# Shaping a nanobody against a DUF937 protein

The target is a DUF937 domain-containing protein from Pseudomonadota, possibly one domain of a longer chain. Its site is mostly helical and rich in leucine, with aromatic and polar side chains mixed in.

Target sequence: MLSGGLGDLLNQLQQGGHGETANSWVGKGQNKPIAPGDLASALGADQIESLSAQSGLSREELLSGLSQYLPQVIDHLTPDGRLPTENELSGRI

Starting nanobody: QLQLVESGGGLVQPGGSLRLSCEASGFSFIFDAMGWYRQAPGKQRELVAFILLSVLGAYADSVKGRFTISRDNAKNTVYLQMNSLRPEDTAIYYCAKYVFDEGRTSRGPEVYWGKGTPVTVSS

Computed backbone of the complex, before any changes:
Amino acid sequence: MLSGGLGDLLNQLQQGGHGETANSWVGKGQNKPIAPGDLASALGADQIESLSAQSGLSREELLSGLSQYLPQVIDHLTPDGRLPTENELSGRI
Amino acid sequence: QLQLVESGGGLVQPGGSLRLSCEASGFSFIFDAMGWYRQAPGKQRELVAFILLSVLGAYADSVKGRFTISRDNAKNTVYLQMNSLRPEDTAIYYCAKYVFDEGRTSRGPEVYWGKGTPVTVSS
Repeated sequence: MLSGGLGDLLNQLQQGGHGETANSWVGKGQNKPIAPGDLASALGADQIESLSAQSGLSREELLSGLSQYLPQVIDHLTPDGRLPTENELSGRI
Repeated sequence: QLQLVESGGGLVQPGGSLRLSCEASGFSFIFDAMGWYRQAPGKQRELVAFILLSVLGAYADSVKGRFTISRDNAKNTVYLQMNSLRPEDTAIYYCAKYVFDEGRTSRGPEVYWGKGTPVTVSS
């Protein structure tokens, strides 16, 4: 299910104090932005370094891309305007 | 021209493995959202695996632990490694590429589909 990195990332944002922002991506209406620094704080340096190495993107490119596109991706995957359950996310992703 | 070309499908015995490939051409590599879907006879097309930024993956419960999505940025190719295959994995597998608008005023992503590559798991 949420064993993929995308689900883990969403959980980390919710646990790291960015739940209101992440929830805006699930609901109808305008998605709230998330700053690259907030992503860095929620993910942590070790995970960002790992993702940067795996993706071939610089740290800045990775964080900027996530900041810009993550809200759109989550919004697309959650058309019902609510956070998916583990089963729903797995079936939609 | 924007194109997605799948390959790697075929006939395989239960417990076997296949590696699907999808080569994308004409797309930008700066931000990348790609996935694999499948459609079995008489069923709706369903998401199998999704990968964002070449590293953030997600999987359907039915394939978790058996399938792995990955991406080779240098070749502009996404892969689906399928292990421990079961007869219920029999389907046509489609590569998909999501193109999101940079602006926040646009809401529907444009989704590009490949032609599909058939996979049959049967003894």

Structures and outcomes alike are computed, and no experiment has checked whether binding really rises or falls. Numbering is sequential along each chain, with no antibody scheme. Residues are the nanobody's unless marked as the target's, and CDR1 to CDR3 are its binding loops. Each candidate is built on, and compared with, the best design so far: the incumbent.

## CDR2 and CDR3

Problem: What follows from changing serine 54 to glutamine and glycine 57 to threonine in CDR2, with aspartate 101 to proline in CDR3?

Solution: Computed binding goes up, and this becomes the incumbent. In a shifted pose, Thr57 forms backbone hydrogen bonds with target Gly5 and Leu6, which glycine only brushed. Gln54 grazes target Ser55, and Pro101 keeps the backbone bond to target Gln72. The new backbone pairing may outweigh a lost salt bridge between Lys64 and target Glu86, though no substitution is isolated.

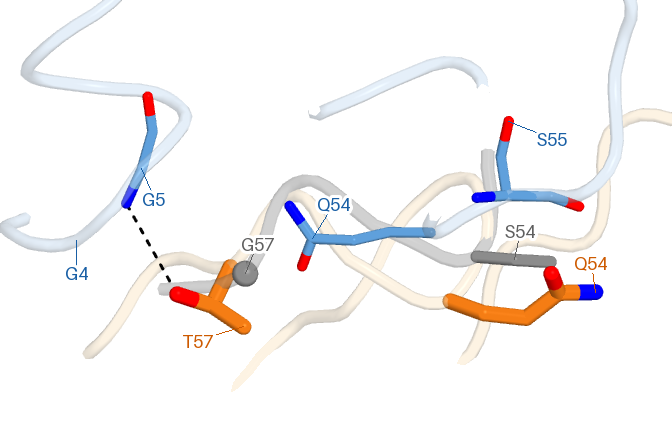
Glycine 57 to threonine and serine 54 to glutamine, old side chains gray and new orange, with target Gly4, Gly5, Gln54 and Ser55 in blue. Throughout, dashed lines are the polar contacts of just the one model drawn; a bond that most other predictions lack is treated as absent in the text.

Problem: How does leucine 52 to phenylalanine in CDR2 fare alongside valine 111 to threonine in CDR3?

Solution: The candidate ranks better, and both substitutions are kept. Phe52 rests against target Val73 as leucine did, Thr111 just reaches target Ile93, and Phe100 gains target His76. The larger ring plausibly covers the hydrophobic surface more fully.

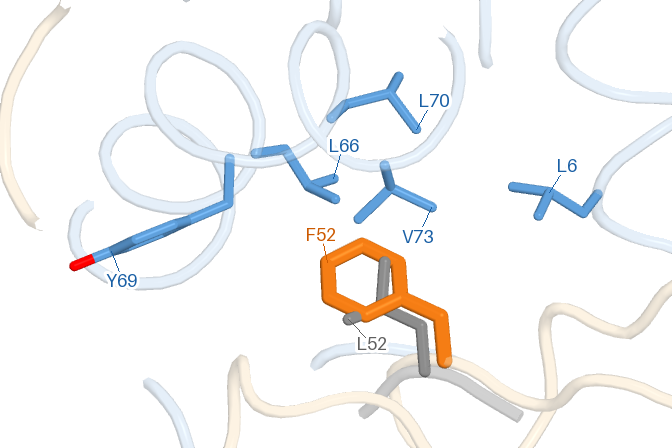
Leucine 52 to phenylalanine, with target Leu66, Tyr69, Leu70 and Val73.

Problem: What about leucine 56 to asparagine in CDR2 and tyrosine 98 to leucine in CDR3?

Solution: This is a poorer predicted binder. Leu56 nestles among target Leu6, Leu9 and Leu51, whereas Asn56 keeps only the first. Position 98 meets target His76 either way, so the likelier cost is a polar amide in a greasy cluster.

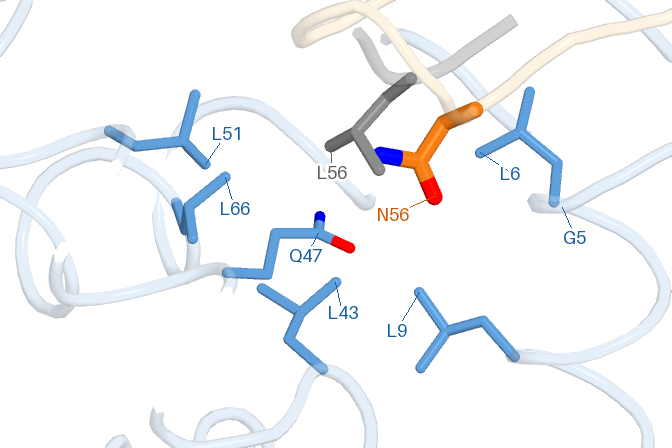
Leucine 56 to asparagine, with target Leu6, Leu9 and Leu51.

Problem: Within CDR3, what do phenylalanine 100 to isoleucine and glutamate 102 to valine do?

Solution: Computed binding goes down. Phe100 spans target Tyr69, Gln72, Val73 and His76 along one helix face, and isoleucine reaches only the first two. Val102 settles against target Tyr69, apparently too little to replace the ring's coverage.

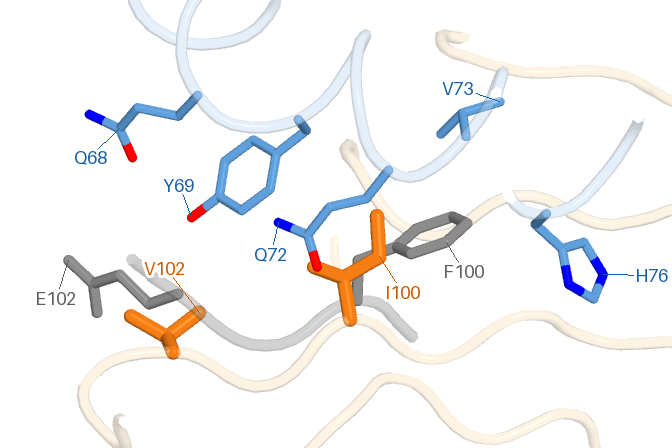
Phenylalanine 100 to isoleucine and glutamate 102 to valine, with target Tyr69, Gln72, Val73 and His76.

## Across the three loops

Problem: Where does a candidate rank with isoleucine 30 to proline in CDR1, plus phenylalanine 52 to leucine and threonine 57 to asparagine in CDR2?

Solution: It ranks worse. The pose shifts, Pro30 loosens from target Leu57, and Leu52 only skims target Val73. Asn57 preserves the backbone bonds, which suggests that weaker hydrophobic packing is responsible.

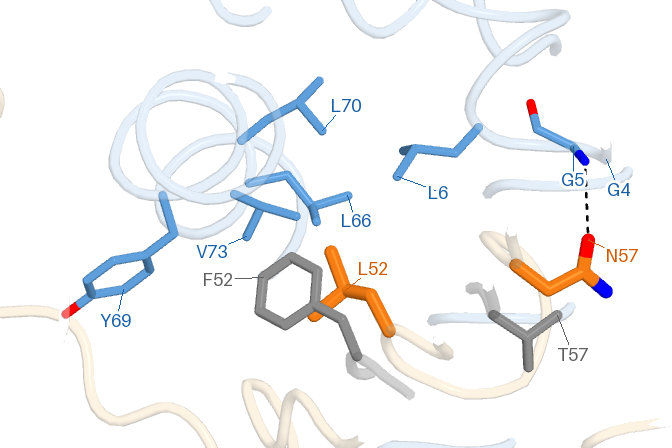
Threonine 57 to asparagine and phenylalanine 52 to leucine, with target Gly5, Leu6, Leu66 and Val73.

Problem: How does CDR2 respond to leucine 53 to aspartate, glutamine 54 to alanine and leucine 56 to tyrosine?

Solution: The nanobody is less likely to bind, by the model. Leu53 lies against target Ser55 and Leu66, while Asp53 makes only glancing contacts. Ala54 loses a faint touch, and Tyr56 retains the target's leucine cluster. Placing a charge beside hydrophobic surface is one plausible penalty.

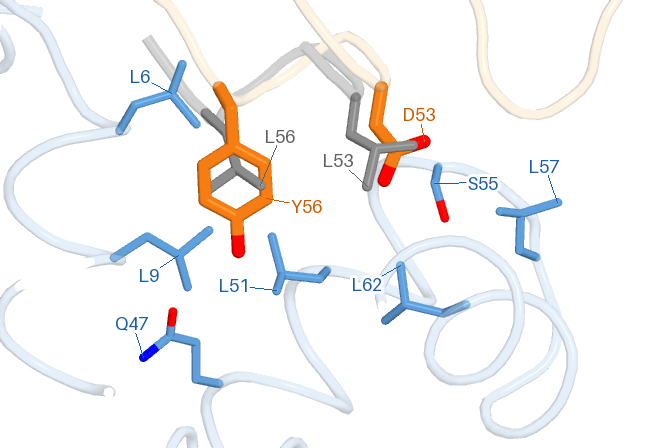
Leucine 56 to tyrosine and leucine 53 to aspartate, with target Leu6, Leu9, Leu51, Ser55 and Leu62.

Problem: What comes of phenylalanine 31 to threonine in CDR1, with arginine 107 to glutamate and proline 109 to isoleucine in CDR3?

Solution: Predicted binding falls. Phe31 bridges target Leu57, Gly65 and Tyr69, but the short threonine holds only the tyrosine. The pose moves, and position 109 trades target His76 for target Gln72; position 107 stays unengaged. A glycine leaves a hollow in a helix face, which a flat ring probably fills well.

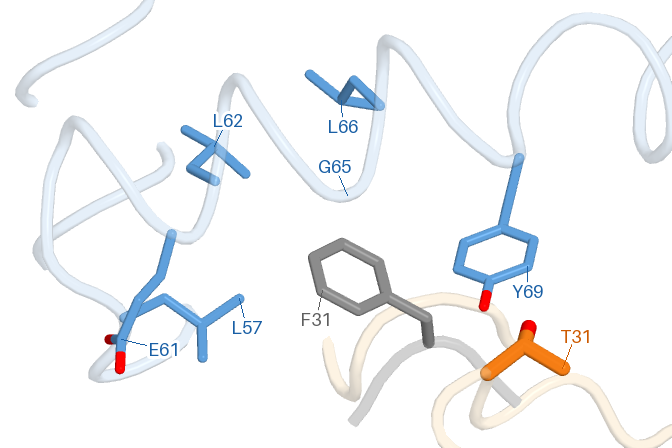
Phenylalanine 31 to threonine, with target Leu57, Gly65 and Tyr69.

Problem: What if isoleucine 30 to proline is paired with arginine 107 to alanine?

Solution: The ranking is about the same, so the incumbent stays. Proline maintains the contact with target Leu57, and neither side chain at 107 holds the target steadily. This hints that Pro30 alone does not explain its earlier candidate's decline.

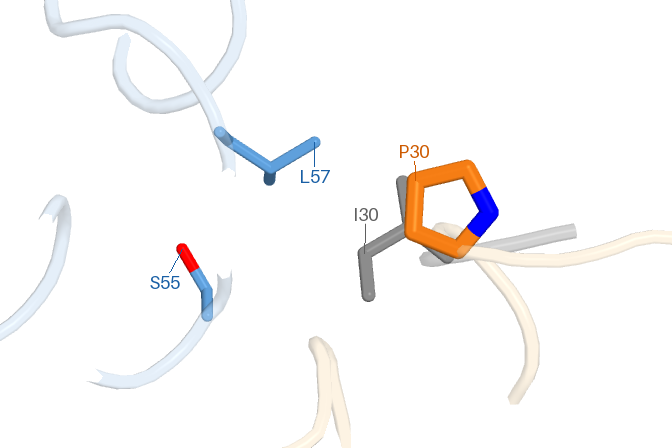
Isoleucine 30 to proline, with target Ser55 and Leu57.

Problem: How do glutamine 54 to asparagine in CDR2, and proline 101 to lysine and arginine 104 to proline in CDR3, play out?

Solution: Computed binding is essentially unchanged, and none is kept. Position 54 remains marginal, and Pro104 gives up target Pro33. Lys101 still bonds to target Gln72 through its backbone, an interaction that seems to tolerate different side chains.

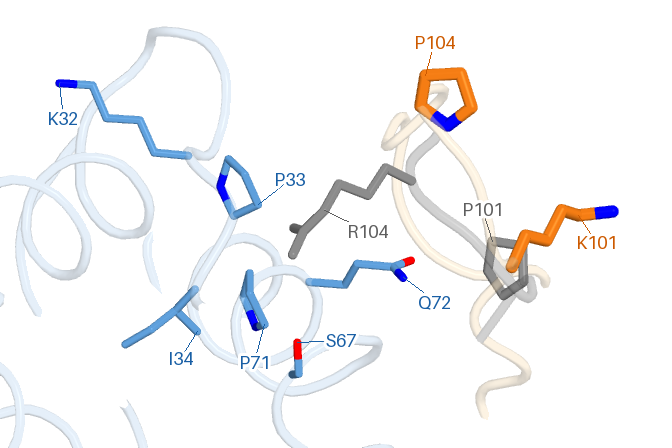
Proline 101 to lysine and arginine 104 to proline, with target Pro33 and Gln72.

Problem: In CDR1, what is the effect of phenylalanine 29 to tyrosine and isoleucine 30 to valine?

Solution: The candidate roughly ties, leaving the incumbent in place. Tyr29 adds a hydrogen bond to its contact with target Tyr69, and Val30 still meets target Leu57. The new bond may merely replace one made with water.

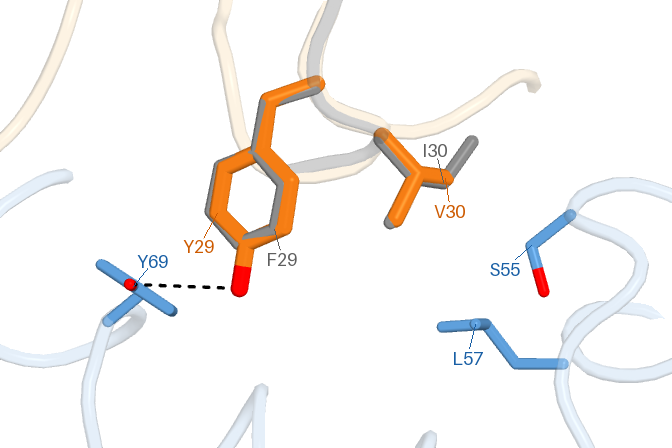
Isoleucine 30 to valine and phenylalanine 29 to tyrosine, with target Ser55, Leu57 and Tyr69.

Problem: What results from valine 55 to serine and alanine 58 to serine in CDR2, with arginine 104 to proline in CDR3?

Solution: A better predicted binder emerges and becomes the incumbent. The nanobody's Ser55 hydrogen-bonds to target Gln54, where valine simply leaned on it, and the nanobody's Gln54 closes against that same residue. Ser58 touches the target only lightly, and Pro104 releases target Pro33. A hydroxyl may suit the target's amide better than a hydrocarbon does, but the gain belongs to the group.

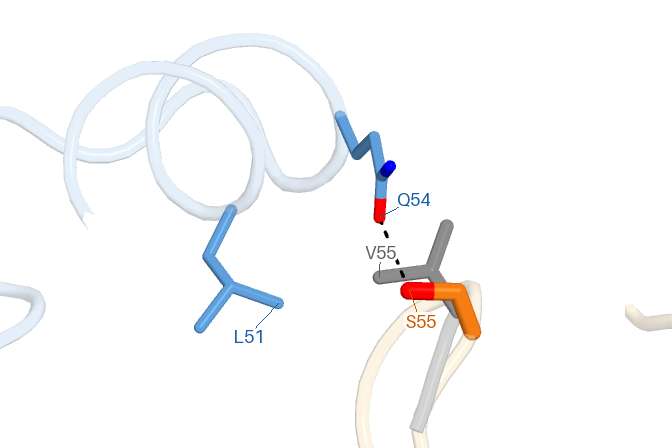
Valine 55 to serine, with target Leu51 and Gln54.

Problem: What happens with phenylalanine 31 to threonine and, in CDR2, tyrosine 59 to arginine?

Solution: Computed binding drops sharply. Thr31 again loses target Leu57 and Gly65, and Phe29 leaves target Tyr69. Arg59 still has a backbone bond to target Ser3. The repeated pattern implicates the missing ring at 31, although arginine may add to the damage.

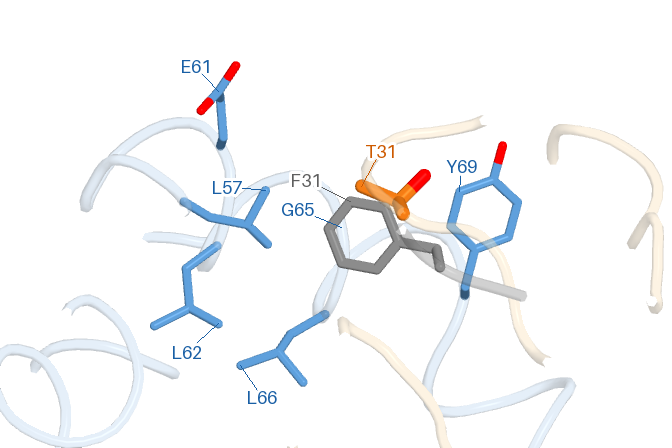
Phenylalanine 31 to threonine, with target Leu57, Leu62, Gly65 and Tyr69.

Problem: How does isoleucine 30 to proline do with glycine 108 to proline in CDR3?

Solution: It ranks about level, and neither substitution is adopted. Pro30 keeps target Leu57, and position 108 has no stable contact before or after. Both spots appear to accept a stiffer backbone.

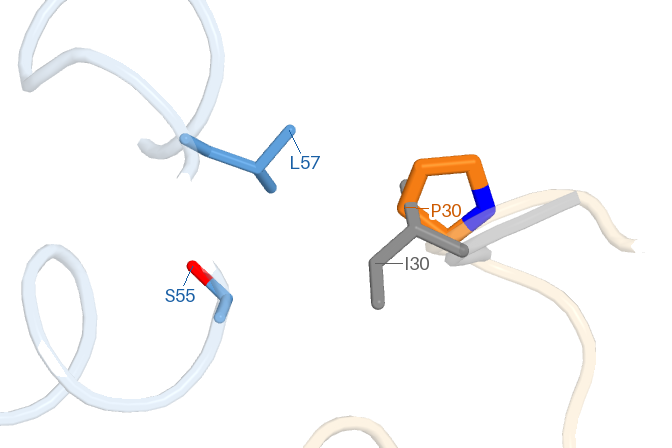
Isoleucine 30 to proline, beside target Ser55 and Leu57.

## The two sides of CDR3

Problem: What do phenylalanine 100 to histidine and proline 109 to threonine bring?

Solution: The model finds binding less likely. His100 keeps target Tyr69 and hydrogen-bonds to target Gln72, but abandons target Val73. Thr109 loses target His76, and Pro101 loses its backbone bond. The new polar contact seemingly cannot repay these losses.

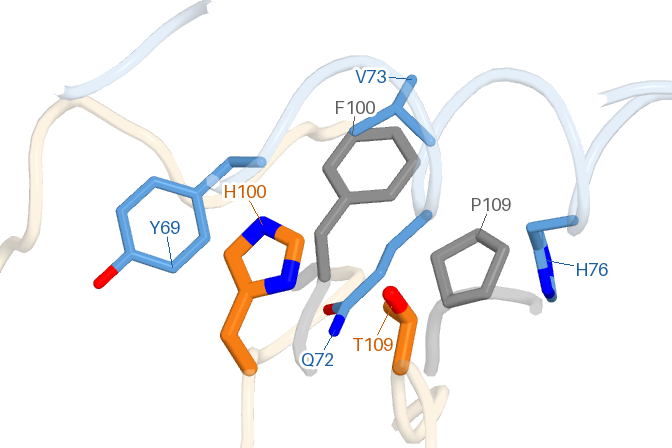
Phenylalanine 100 to histidine and proline 109 to threonine, with target Tyr69, Gln72, Val73 and His76.

Problem: And tyrosine 98 to valine with valine 99 to isoleucine?

Solution: This pair ranks better and is carried forward. Tyr98 has no steady contact at this stage, whereas Val98 sits against target His76. Phe50 and Phe100 also gather on that histidine, with Phe50 leaving target Leu6 and Val73. Position 99 stays off the target. The smaller valine may let its neighbors close in, though Ile99 could help indirectly.

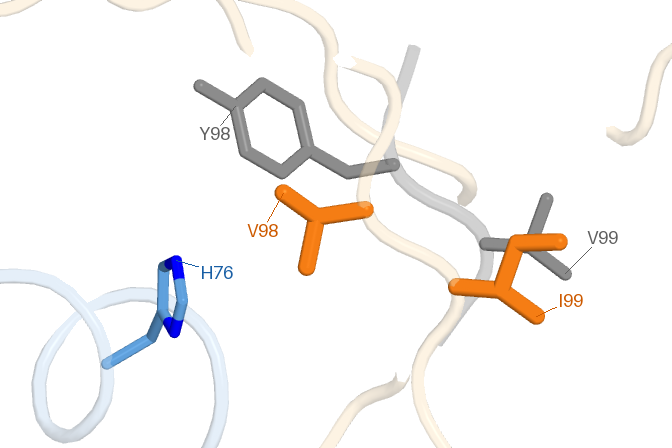
Tyrosine 98 to valine and valine 99 to isoleucine, with target His76.

## CDR2 and its neighboring loops

Problem: What is the outcome of phenylalanine 50 to tyrosine and leucine 56 to tyrosine, both in CDR2?

Solution: The candidate ranks far worse. In a shifted pose, Tyr50 exchanges target His76 for target Leu6. Tyr56 bonds to target Gln47 but loses target Leu6 and Leu51, and Thr57 loses its backbone bond to target Leu6. Added bulk and polarity may displace the loop.

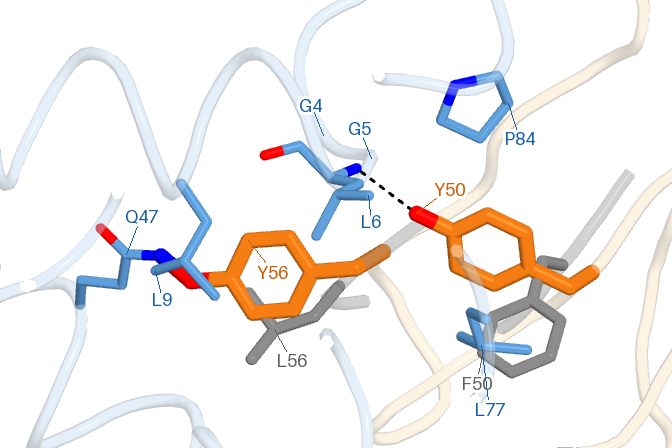
Leucine 56 to tyrosine and phenylalanine 50 to tyrosine, with target Leu6, Leu9, Gln47 and Leu77.

Problem: How do phenylalanine 31 to leucine, leucine 56 to histidine and glutamate 102 to glutamine, one in each loop, combine?

Solution: They give a much poorer predicted binder. The nanobody cannot be placed reliably on the target, so no new contacts explain the result. Phe31 and Leu56 are well embedded in the incumbent, making them likelier causes than the peripheral Glu102.

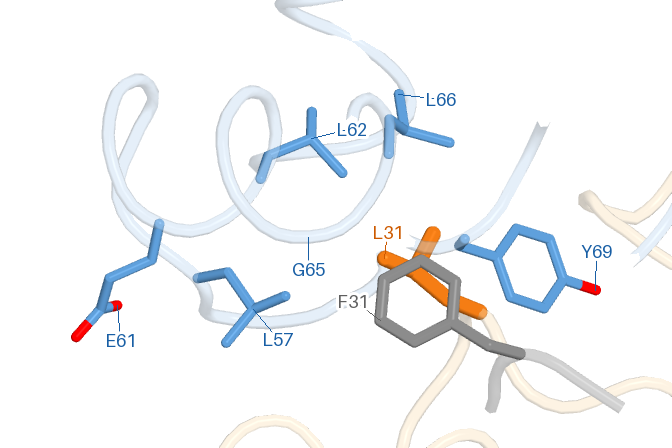
Phenylalanine 31 to leucine, with target Leu57, Gly65 and Tyr69.

Problem: What about phenylalanine 52 to valine, with glycine 103 to tyrosine in CDR3?

Solution: Computed binding goes down steeply. Val52 touches target Leu70 instead of target Tyr69 and Val73, while Tyr103 presses on that tyrosine. The pose changes, and Phe50 and Phe100 both leave target His76. Either the lost ring or the added bulk could be responsible.

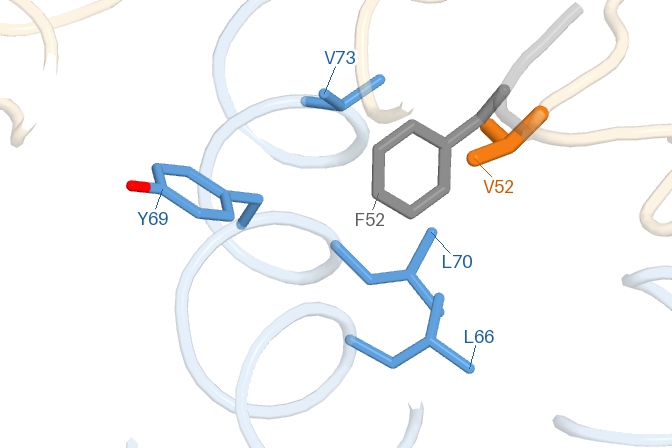
Phenylalanine 52 to valine, with target Tyr69, Leu70 and Val73.

Problem: Where do leucine 56 to phenylalanine and proline 101 to serine lead?

Solution: The candidate ranks worse. Phe56 keeps the leucine cluster and adds target Leu66, but the nanobody's Ser55 loses its bond to target Gln54. Ser101 retains the backbone bond to target Gln72 without proline's snug contact. The contacts leave the cause unclear, though the larger ring may nudge CDR2.

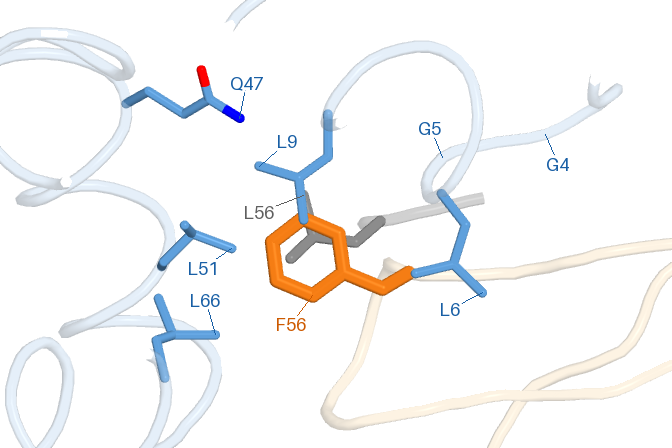
Leucine 56 to phenylalanine, with target Leu6, Leu9, Leu51 and Leu66.

## The whole interface

The best design is the incumbent that acquires Val98 and Ile99, also carrying Phe52, Gln54, Ser55, Thr57, Ser58, Pro101, Pro104 and Thr111. It ranks far better than the start, and its interface is predicted with moderate confidence.

Final nanobody: QLQLVESGGGLVQPGGSLRLSCEASGFSFIFDAMGWYRQAPGKQRELVAFIFLQSLTSYADSVKGRFTISRDNAKNTVYLQMNSLRPEDTAIYYCAKVIFPEGPTSRGPETYWGKGTPVTVSS

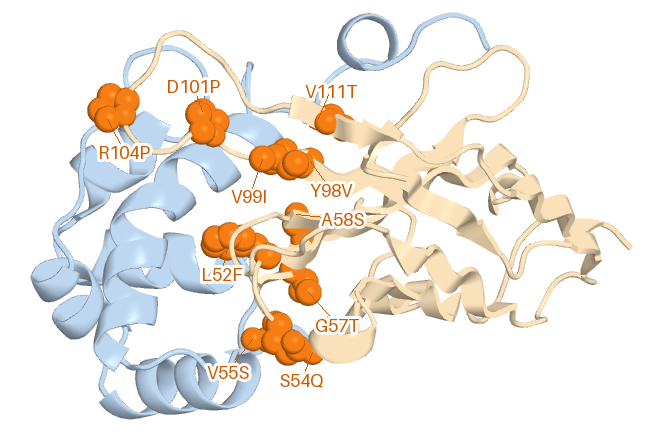
The final complex, target pale blue and nanobody pale orange, with side chains that differ from the start as orange spheres.

The predictions favor phenylalanines along the target's helix: Phe31 over target Gly65 and Tyr69, and Phe52 and Phe100 at target Tyr69 and Val73. They favor nonpolar company for target His76, supplied by Phe50, a compact Val98, Phe100 and Pro109. In CDR2 they prefer leucine at 56 among the target's leucines, a small hydrogen-bonding residue at 55 facing target Gln54, and backbone pairing between Thr57 and target Leu6. Positions 30, 107 and 108 look more permissive.

They disfavor replacing the phenylalanine at 31, 52 or 100 with something smaller, making 56 polar or aromatic, and putting aspartate at 53. Because substitutions always come in groups, these preferences are inferences, firmest where several candidates agree.